Point mutations in a helical minibinder against a DUF3047 protein

The target is a DUF3047 domain-containing protein from Gammaproteobacteria: MRRPLLLLLTCLPGVGLCHAQHYSPADILQWPERSFAAATRYQLDPLDGSPLLRADCSDRQASARYLEQQIDLRQTPVLRWSWAISQPFSGLNERSREGDDYPVRLYVVKDGGLLPWRTLAVNYVWSSSQPVGSHWPNAYTANAQMLAVSSGAPQGKVVLERNVREDFQRLHGQTLDQIDGLAIMTDCDNSGQSVSGWYGSIEWLPATSSSTGR

The starting design is a 94-residue minibinder: QHHHHHHQQNKQQKAKLESTLRQLKQYAEEMLKSFLQVIELLEEKLKEAKGDPEAEKKLRKILEEVKEDRRKFEENMKKQIQEAIEEIREVEQQ

Computed backbone of the complex, before any changes:
Amino acid sequence: MRRPLLLLLTCLPGVGLCHAQHYSPADILQWPERSFAAATRYQLDPLDGSPLLRADCSDRQASARYLEQQIDLRQTPVLRWSWAISQPFSGLNERSREGDDYPVRLYVVKDGGLLPWRTLAVNYVWSSSQPVGSHWPNAYTANAQMLAVSSGAPQGKVVLERNVREDFQRLHGQTLDQIDGLAIMTDCDNSGQSVSGWYGSIEWLPATSSSTGR
Amino acid sequence: QHHHHHHQQNKQQKAKLESTLRQLKQYAEEMLKSFLQVIELLEEKLKEAKGDPEAEKKLRKILEEVKEDRRKFEENMKKQIQEAIEEIREVEQQ
């Protein structure tokens, strides 16, 4: 039985609809969950008049909210989002398995397809201790690269923009035309400490005046 | 009282490490099945390409790359599994 695929192609080039892949906190809360330990508690938290997605991690929890969606990085390579934390973790070596806990992270995935062992990820993290701009391979696999885009003590709600196409080139040596999904995760399963995180909306944007205007 | 608290924390840490070890083994098994399926497919395609030297050359190159991917994957997974086992053993000795 054939499904009408035309309903999935409502986003047309040149009309602006393909520029506005946008996920609200309520949308993200509805994303499928993947647990790596006990499930992190995610709920909407209406701060400052606009709801944020609050994550509470206190009992060695680790779960992600993920979306499998192909994004054409030739059209919308820029990922913009916002987040906040209650506190960083204390005393972690984030380059080790024991320190692989982050109060907030957003990661982007390129699926390996027919070669699933070649799946790649870039993890944008709020690092507890590493300077902004630092990057390192995940302790479990170099196919997951960690990039500190926020660091240390709370700074209120921080807005971030990353060119994902450029980041994959820099961190994995690969220029990608597409990615296959993204996820947010707040985890505390390795350290056993407690934190809260907040996630704002996430959107994919074209590389417009800021990237081309230098 | 302090001794009982320490014992409970070691029991919880051991359970977490054992869960991690099970997940590593399951992941390794699933990925090794994927390697086997792809290698078998490439070997079948290589037999079908008999008499076409350019196709044979391309398929042999891909097959060797997949075999090298498998070797690196197995080496890394063996190392991680051994480390997890050692961590569990260390907790048991405390």

The site is built from target loops. One patch comprises Pro116, Trp117 and Arg118, and a second comprises Arg97, Glu98 and Tyr140, with Phe36, Asp189 and Asn190 also within reach. The binder faces them with two helices. All structures and outcomes here are computed predictions, and none comes from an assay. Each mutant is compared with the working design, meaning the best one so far.

Tyrosine in place of Asp69, on binder helix 2, is predicted to make a far poorer binder. The aspartate packs against target Trp117, hydrogen bonds to it and forms a salt bridge with Arg118. The mutant cannot be placed on the target with confidence. A bulky, neutral ring presumably cannot stand in for a compact carboxylate that serves both neighbours.

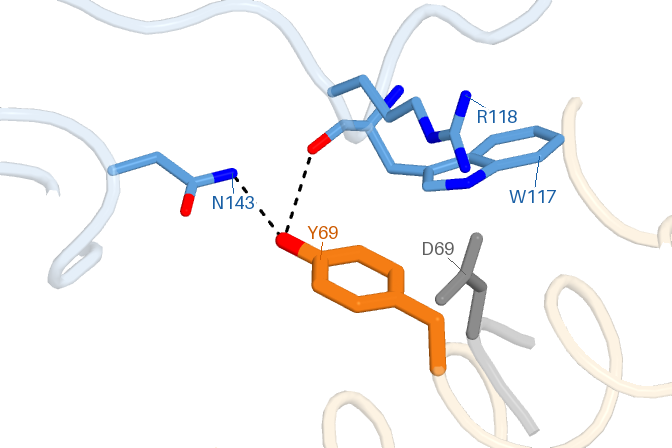
Tyrosine in place of Asp69 near target Trp117, Arg118 and Asn143, with the old side chain gray, the new one orange and target residues blue. Throughout, dashed lines are the polar contacts of just the one model drawn; only those that persist from model to model count as bonds in the text.

With isoleucine in place of Phe35, on helix 1, the binder is expected to bind about as strongly as before. Both side chains pack against target Trp117, which suggests that an aliphatic surface can do the job of the ring. Phe35 stays.

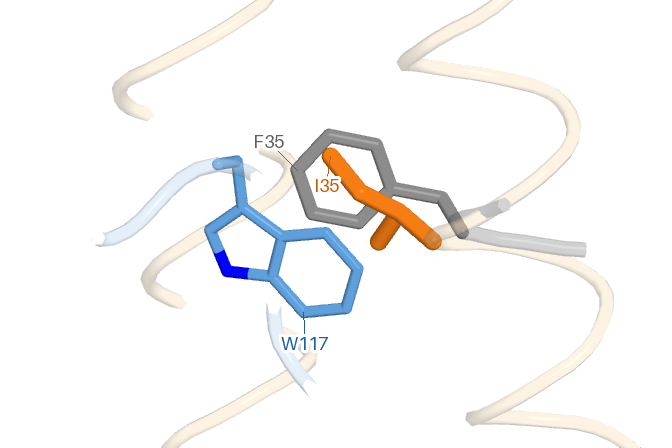
Isoleucine in place of Phe35, beside target Trp117.

Phenylalanine in place of Gln80, on helix 2, gives an inferior binder in the prediction. The glutamine lies against target Tyr140 and hydrogen bonds to its backbone. Phenylalanine keeps the packing but has no polar group to offer, so the missing hydrogen bond is the likely cost.

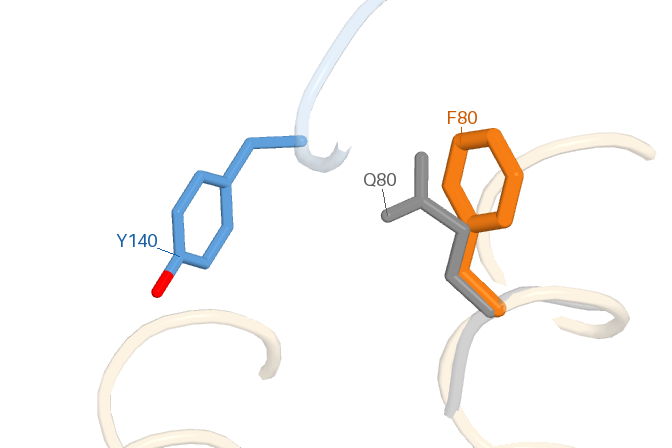
Phenylalanine in place of Gln80 at target Tyr140, with the old binder laid onto the new pose.

With tryptophan in place of Phe35, predicted affinity falls steeply. Where phenylalanine rests on target Trp117, the mutant has no reliable binding mode. Since isoleucine is tolerated, I suspect the indole is too large for the space.

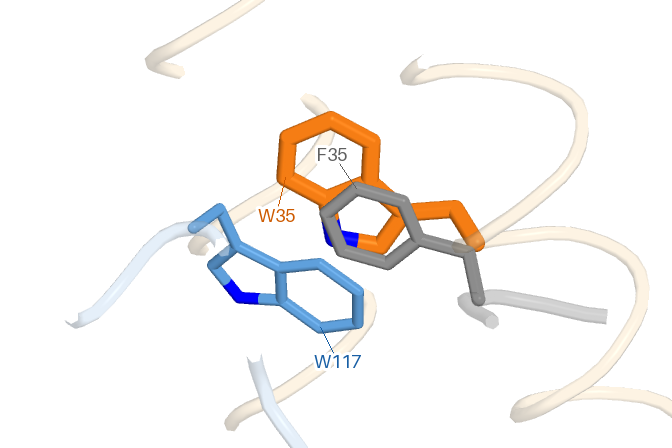
Tryptophan in place of Phe35, with target Trp117.

Carrying lysine in place of Ser34, on helix 1, the binder is predicted to bind better. Serine and lysine alike only graze target Pro116 and Trp117, so the contacts do not explain the gain. Lysine favors a helix more than serine does, which may contribute. This mutant becomes the working design.

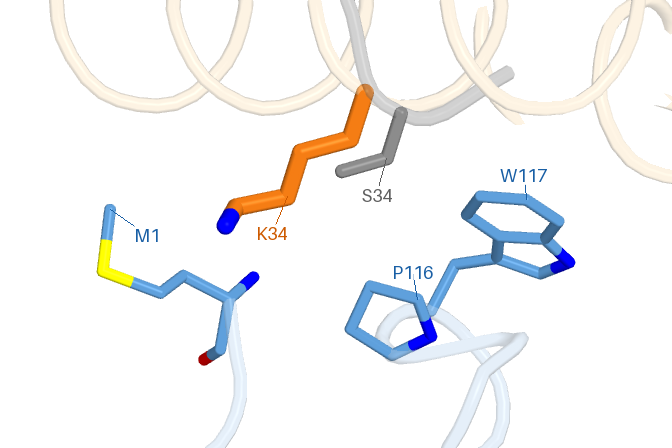
Lysine in place of Ser34, with target Met1, Pro116 and Trp117.

Glutamine in place of Met31, on helix 1, probably lowers affinity by a wide margin, according to the prediction. Methionine packs on target Trp117, and with glutamine no dependable complex emerges. The two are similar in length, so the likely trouble is a polar amide where the indole needs a nonpolar partner.

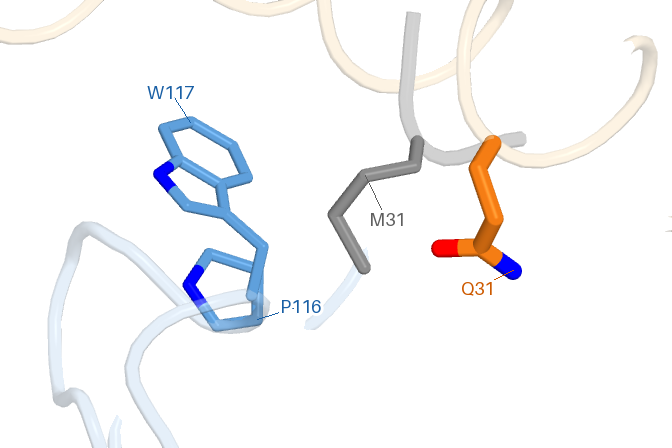
Glutamine in place of Met31, with target Pro116 and Trp117.

Leucine in place of Gln23, on helix 1, makes a roughly equivalent binder in the calculation. The glutamine only brushes target Phe36, and leucine makes no lasting contact, so little seems to be at stake. The working design keeps Gln23.

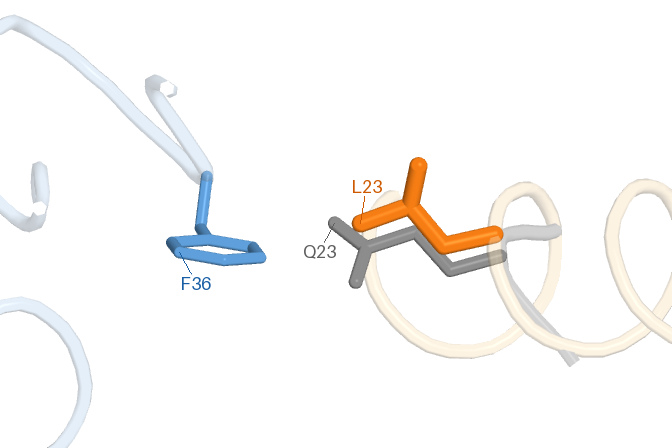
Leucine in place of Gln23, with target Phe36.

With aspartate in place of Ala84, on helix 2, the binder is expected to bind more weakly. The alanine hardly reaches target Arg97, whereas aspartate forms a salt bridge with it, and the surrounding contacts rearrange. Binder Thr20 now packs on Arg97, Gln23 hydrogen bonds to Tyr140, and Gln80 trades its bond to the Tyr140 backbone for one to Arg97. Binder Glu87 loses its salt bridge to Arg97, and Glu65 its bridge to Arg118. The new ion pair appears to compete with an arrangement that already works, and Ala84 stays.

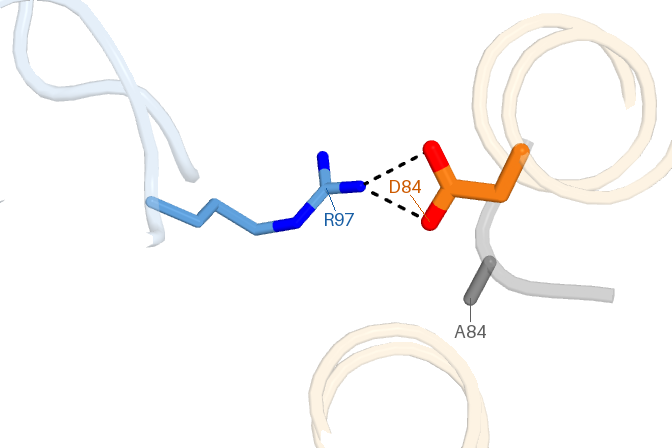
Aspartate in place of Ala84, beside target Arg97.

Alanine in place of Thr20, on helix 1, yields an inferior binder as modelled. Threonine lightly touches target Arg97 and Tyr140, while alanine packs on Arg97. Binder Leu17 gains packing on Glu98, and Leu24 on Arg97, which also gains a backbone hydrogen bond with Gln80. However, binder Lys16 leaves target Asn190 and the bridge from Glu87 to Arg97 breaks again. The smaller side chain may let this region settle less favorably despite the added packing, so Thr20 is retained.

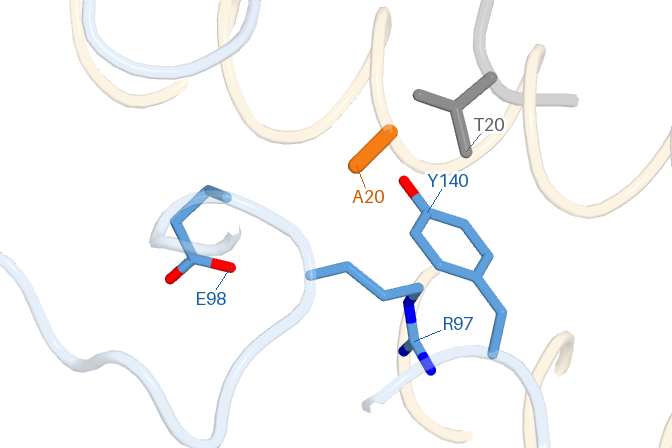
Alanine in place of Thr20, with target Arg97, Glu98 and Tyr140.

With isoleucine in place of Glu87, on helix 2, predicted affinity goes down. The glutamate pairs with target Arg97 but also sits near the like charge of Glu98. Isoleucine removes both interactions and finds no stable contact of its own. Binder Thr20 and Leu24 gain packing on Arg97, and Gln23 a hydrogen bond to Tyr140, without making up the difference. I infer that the salt bridge is worth more than the repulsion costs.

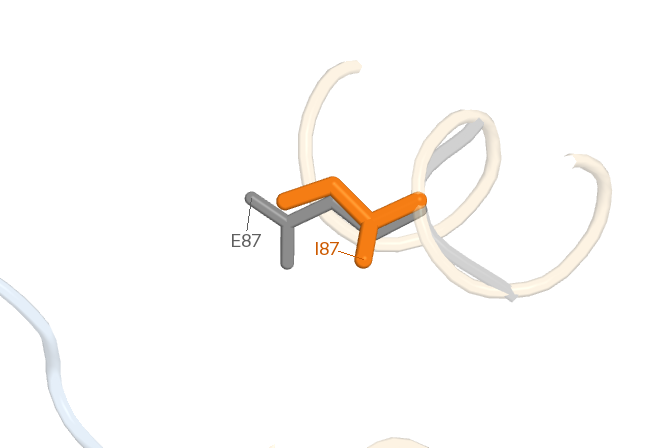
Isoleucine in place of Glu87, with the old binder laid onto the new pose and no target residue close enough to draw.

Carrying histidine in place of Leu17, on helix 1, the binder is predicted to bind much like the working design. Either residue just skims target Glu98. The close approach of binder Glu87 to Glu98 disappears, with no evident benefit, and Leu17 stays.

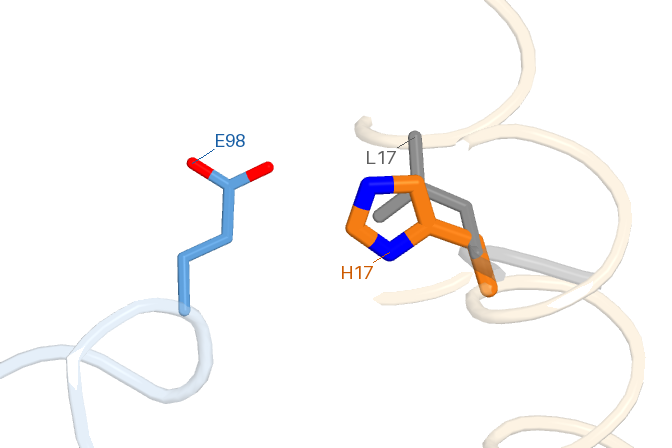
Histidine in place of Leu17, near target Glu98.

Asparagine in place of Gln80 probably boosts affinity, going by the prediction. Unlike phenylalanine, it preserves both the packing on target Tyr140 and the hydrogen bond to its backbone. Binder Asn76 now also bonds to that backbone, Thr20 packs on Tyr140, and Lys16 packs on Asp189, although Glu65 gives up its salt bridge to Arg118. An amide shorter by one methylene plausibly lets the helices sit closer to Tyr140. This mutant, with Lys34 and Asn80, becomes the working design.

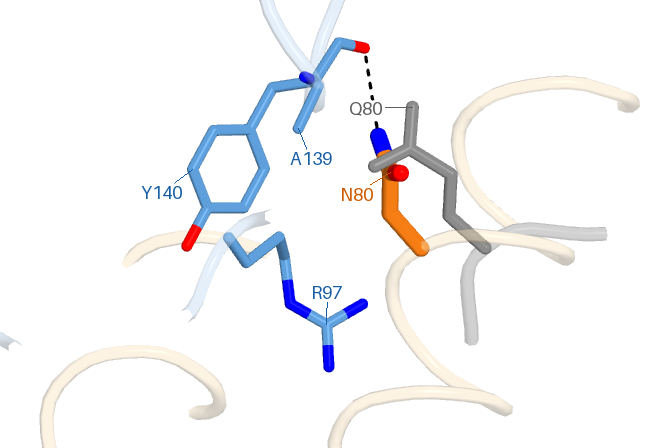
Asparagine in place of Gln80, with target Arg97, Ala139 and Tyr140.

Arginine in place of His6, near the start of helix 1, leaves an essentially equivalent binder in the calculation. Neither side chain holds any contact with the target, so the added charge has no apparent partner. His6 is kept.

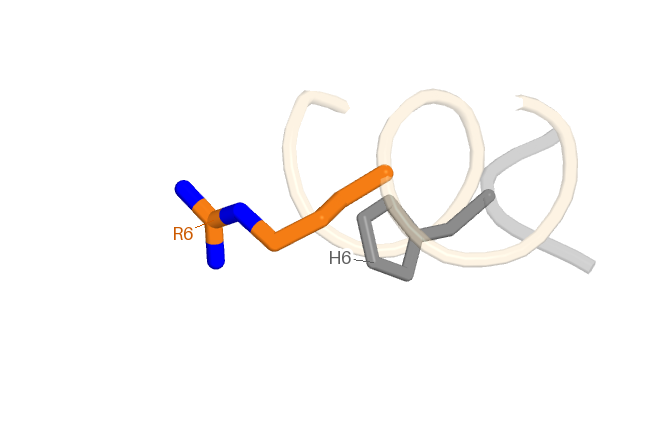
Arginine in place of His6, with no target residue near enough to be shown.

With tyrosine in place of Phe35, the binder is expected to bind far more weakly. Phenylalanine packs on target Trp117, but adding just a hydroxyl leaves the docking uncertain. Taken with isoleucine and tryptophan, this suggests a snug, nonpolar space that accepts neither extra bulk nor a polar group.

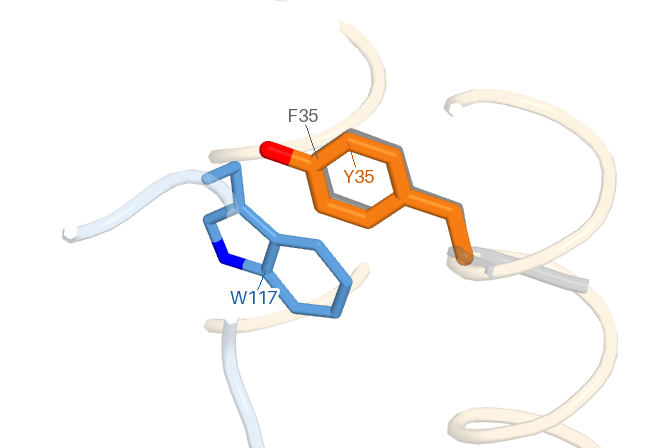
Tyrosine in place of Phe35 at target Trp117, with the mutant laid onto the earlier design's pose.

Leucine in place of Lys16, on helix 1, produces a markedly inferior binder as modelled. The lysine packs against target Asp189 and forms a salt bridge with it, while leucine merely packs on Asn190. Losing the charge that complements the aspartate is the natural explanation, and Lys16 stays.

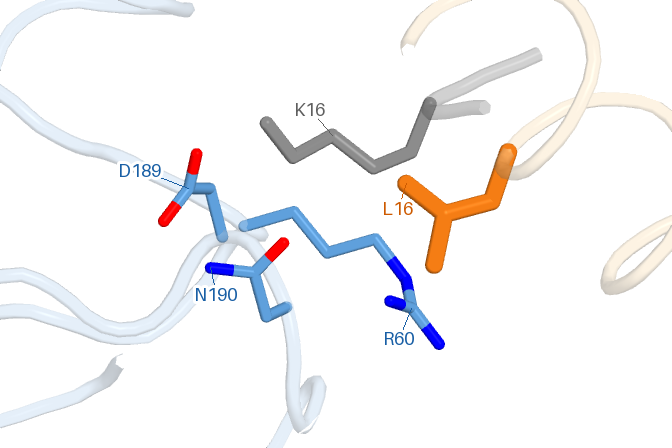
Leucine in place of Lys16, with target Arg60, Asp189 and Asn190.

The best design overall carries lysine in place of Ser34 and asparagine in place of Gln80: QHHHHHHQQNKQQKAKLESTLRQLKQYAEEMLKKFLQVIELLEEKLKEAKGDPEAEKKLRKILEEVKEDRRKFEENMKKNIQEAIEEIREVEQQ

It is predicted to bind far better than the starting design, with a confidently modelled interface. In this complex binder Lys34 packs on target Pro116, Leu24 packs on Tyr140, and Gln23 hydrogen bonds to the backbone of Phe36.

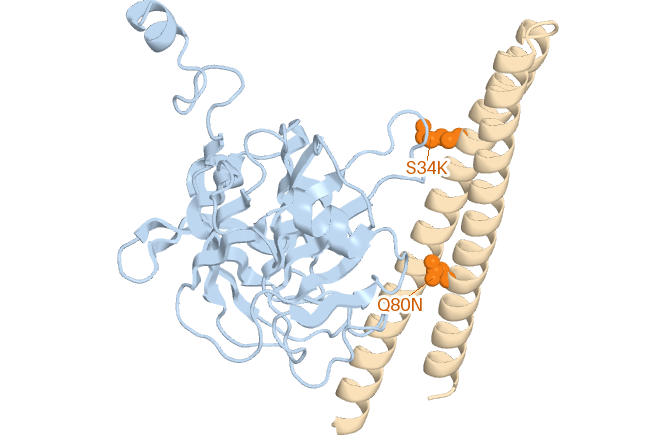
The whole final complex, with the target pale blue, the binder pale orange and the side chains that differ from the start as orange spheres.

The predictions favor a binder that surrounds target Trp117 with well-fitted nonpolar side chains: methionine at binder position 31 and phenylalanine or isoleucine at 35, alongside the untested Val38 and Val66. Aspartate at 69 ties Trp117 to Arg118, and lysine is preferred to serine at 34. At target Tyr140 they favor an amide that reaches the backbone, with asparagine best of those tried at 80 and Asn76 nearby. They also favor matched charges, with binder Lys16 against Asp189 and Glu87, accompanied by the untested Glu83, against Arg97. They disfavor glutamine at 31, tyrosine or tryptophan at 35, aromatic rings at 69 and 80, and nonpolar replacements at 16 and 87. Near Arg97, they favor keeping Thr20 and Ala84, since extra contacts made there come at the expense of existing ones.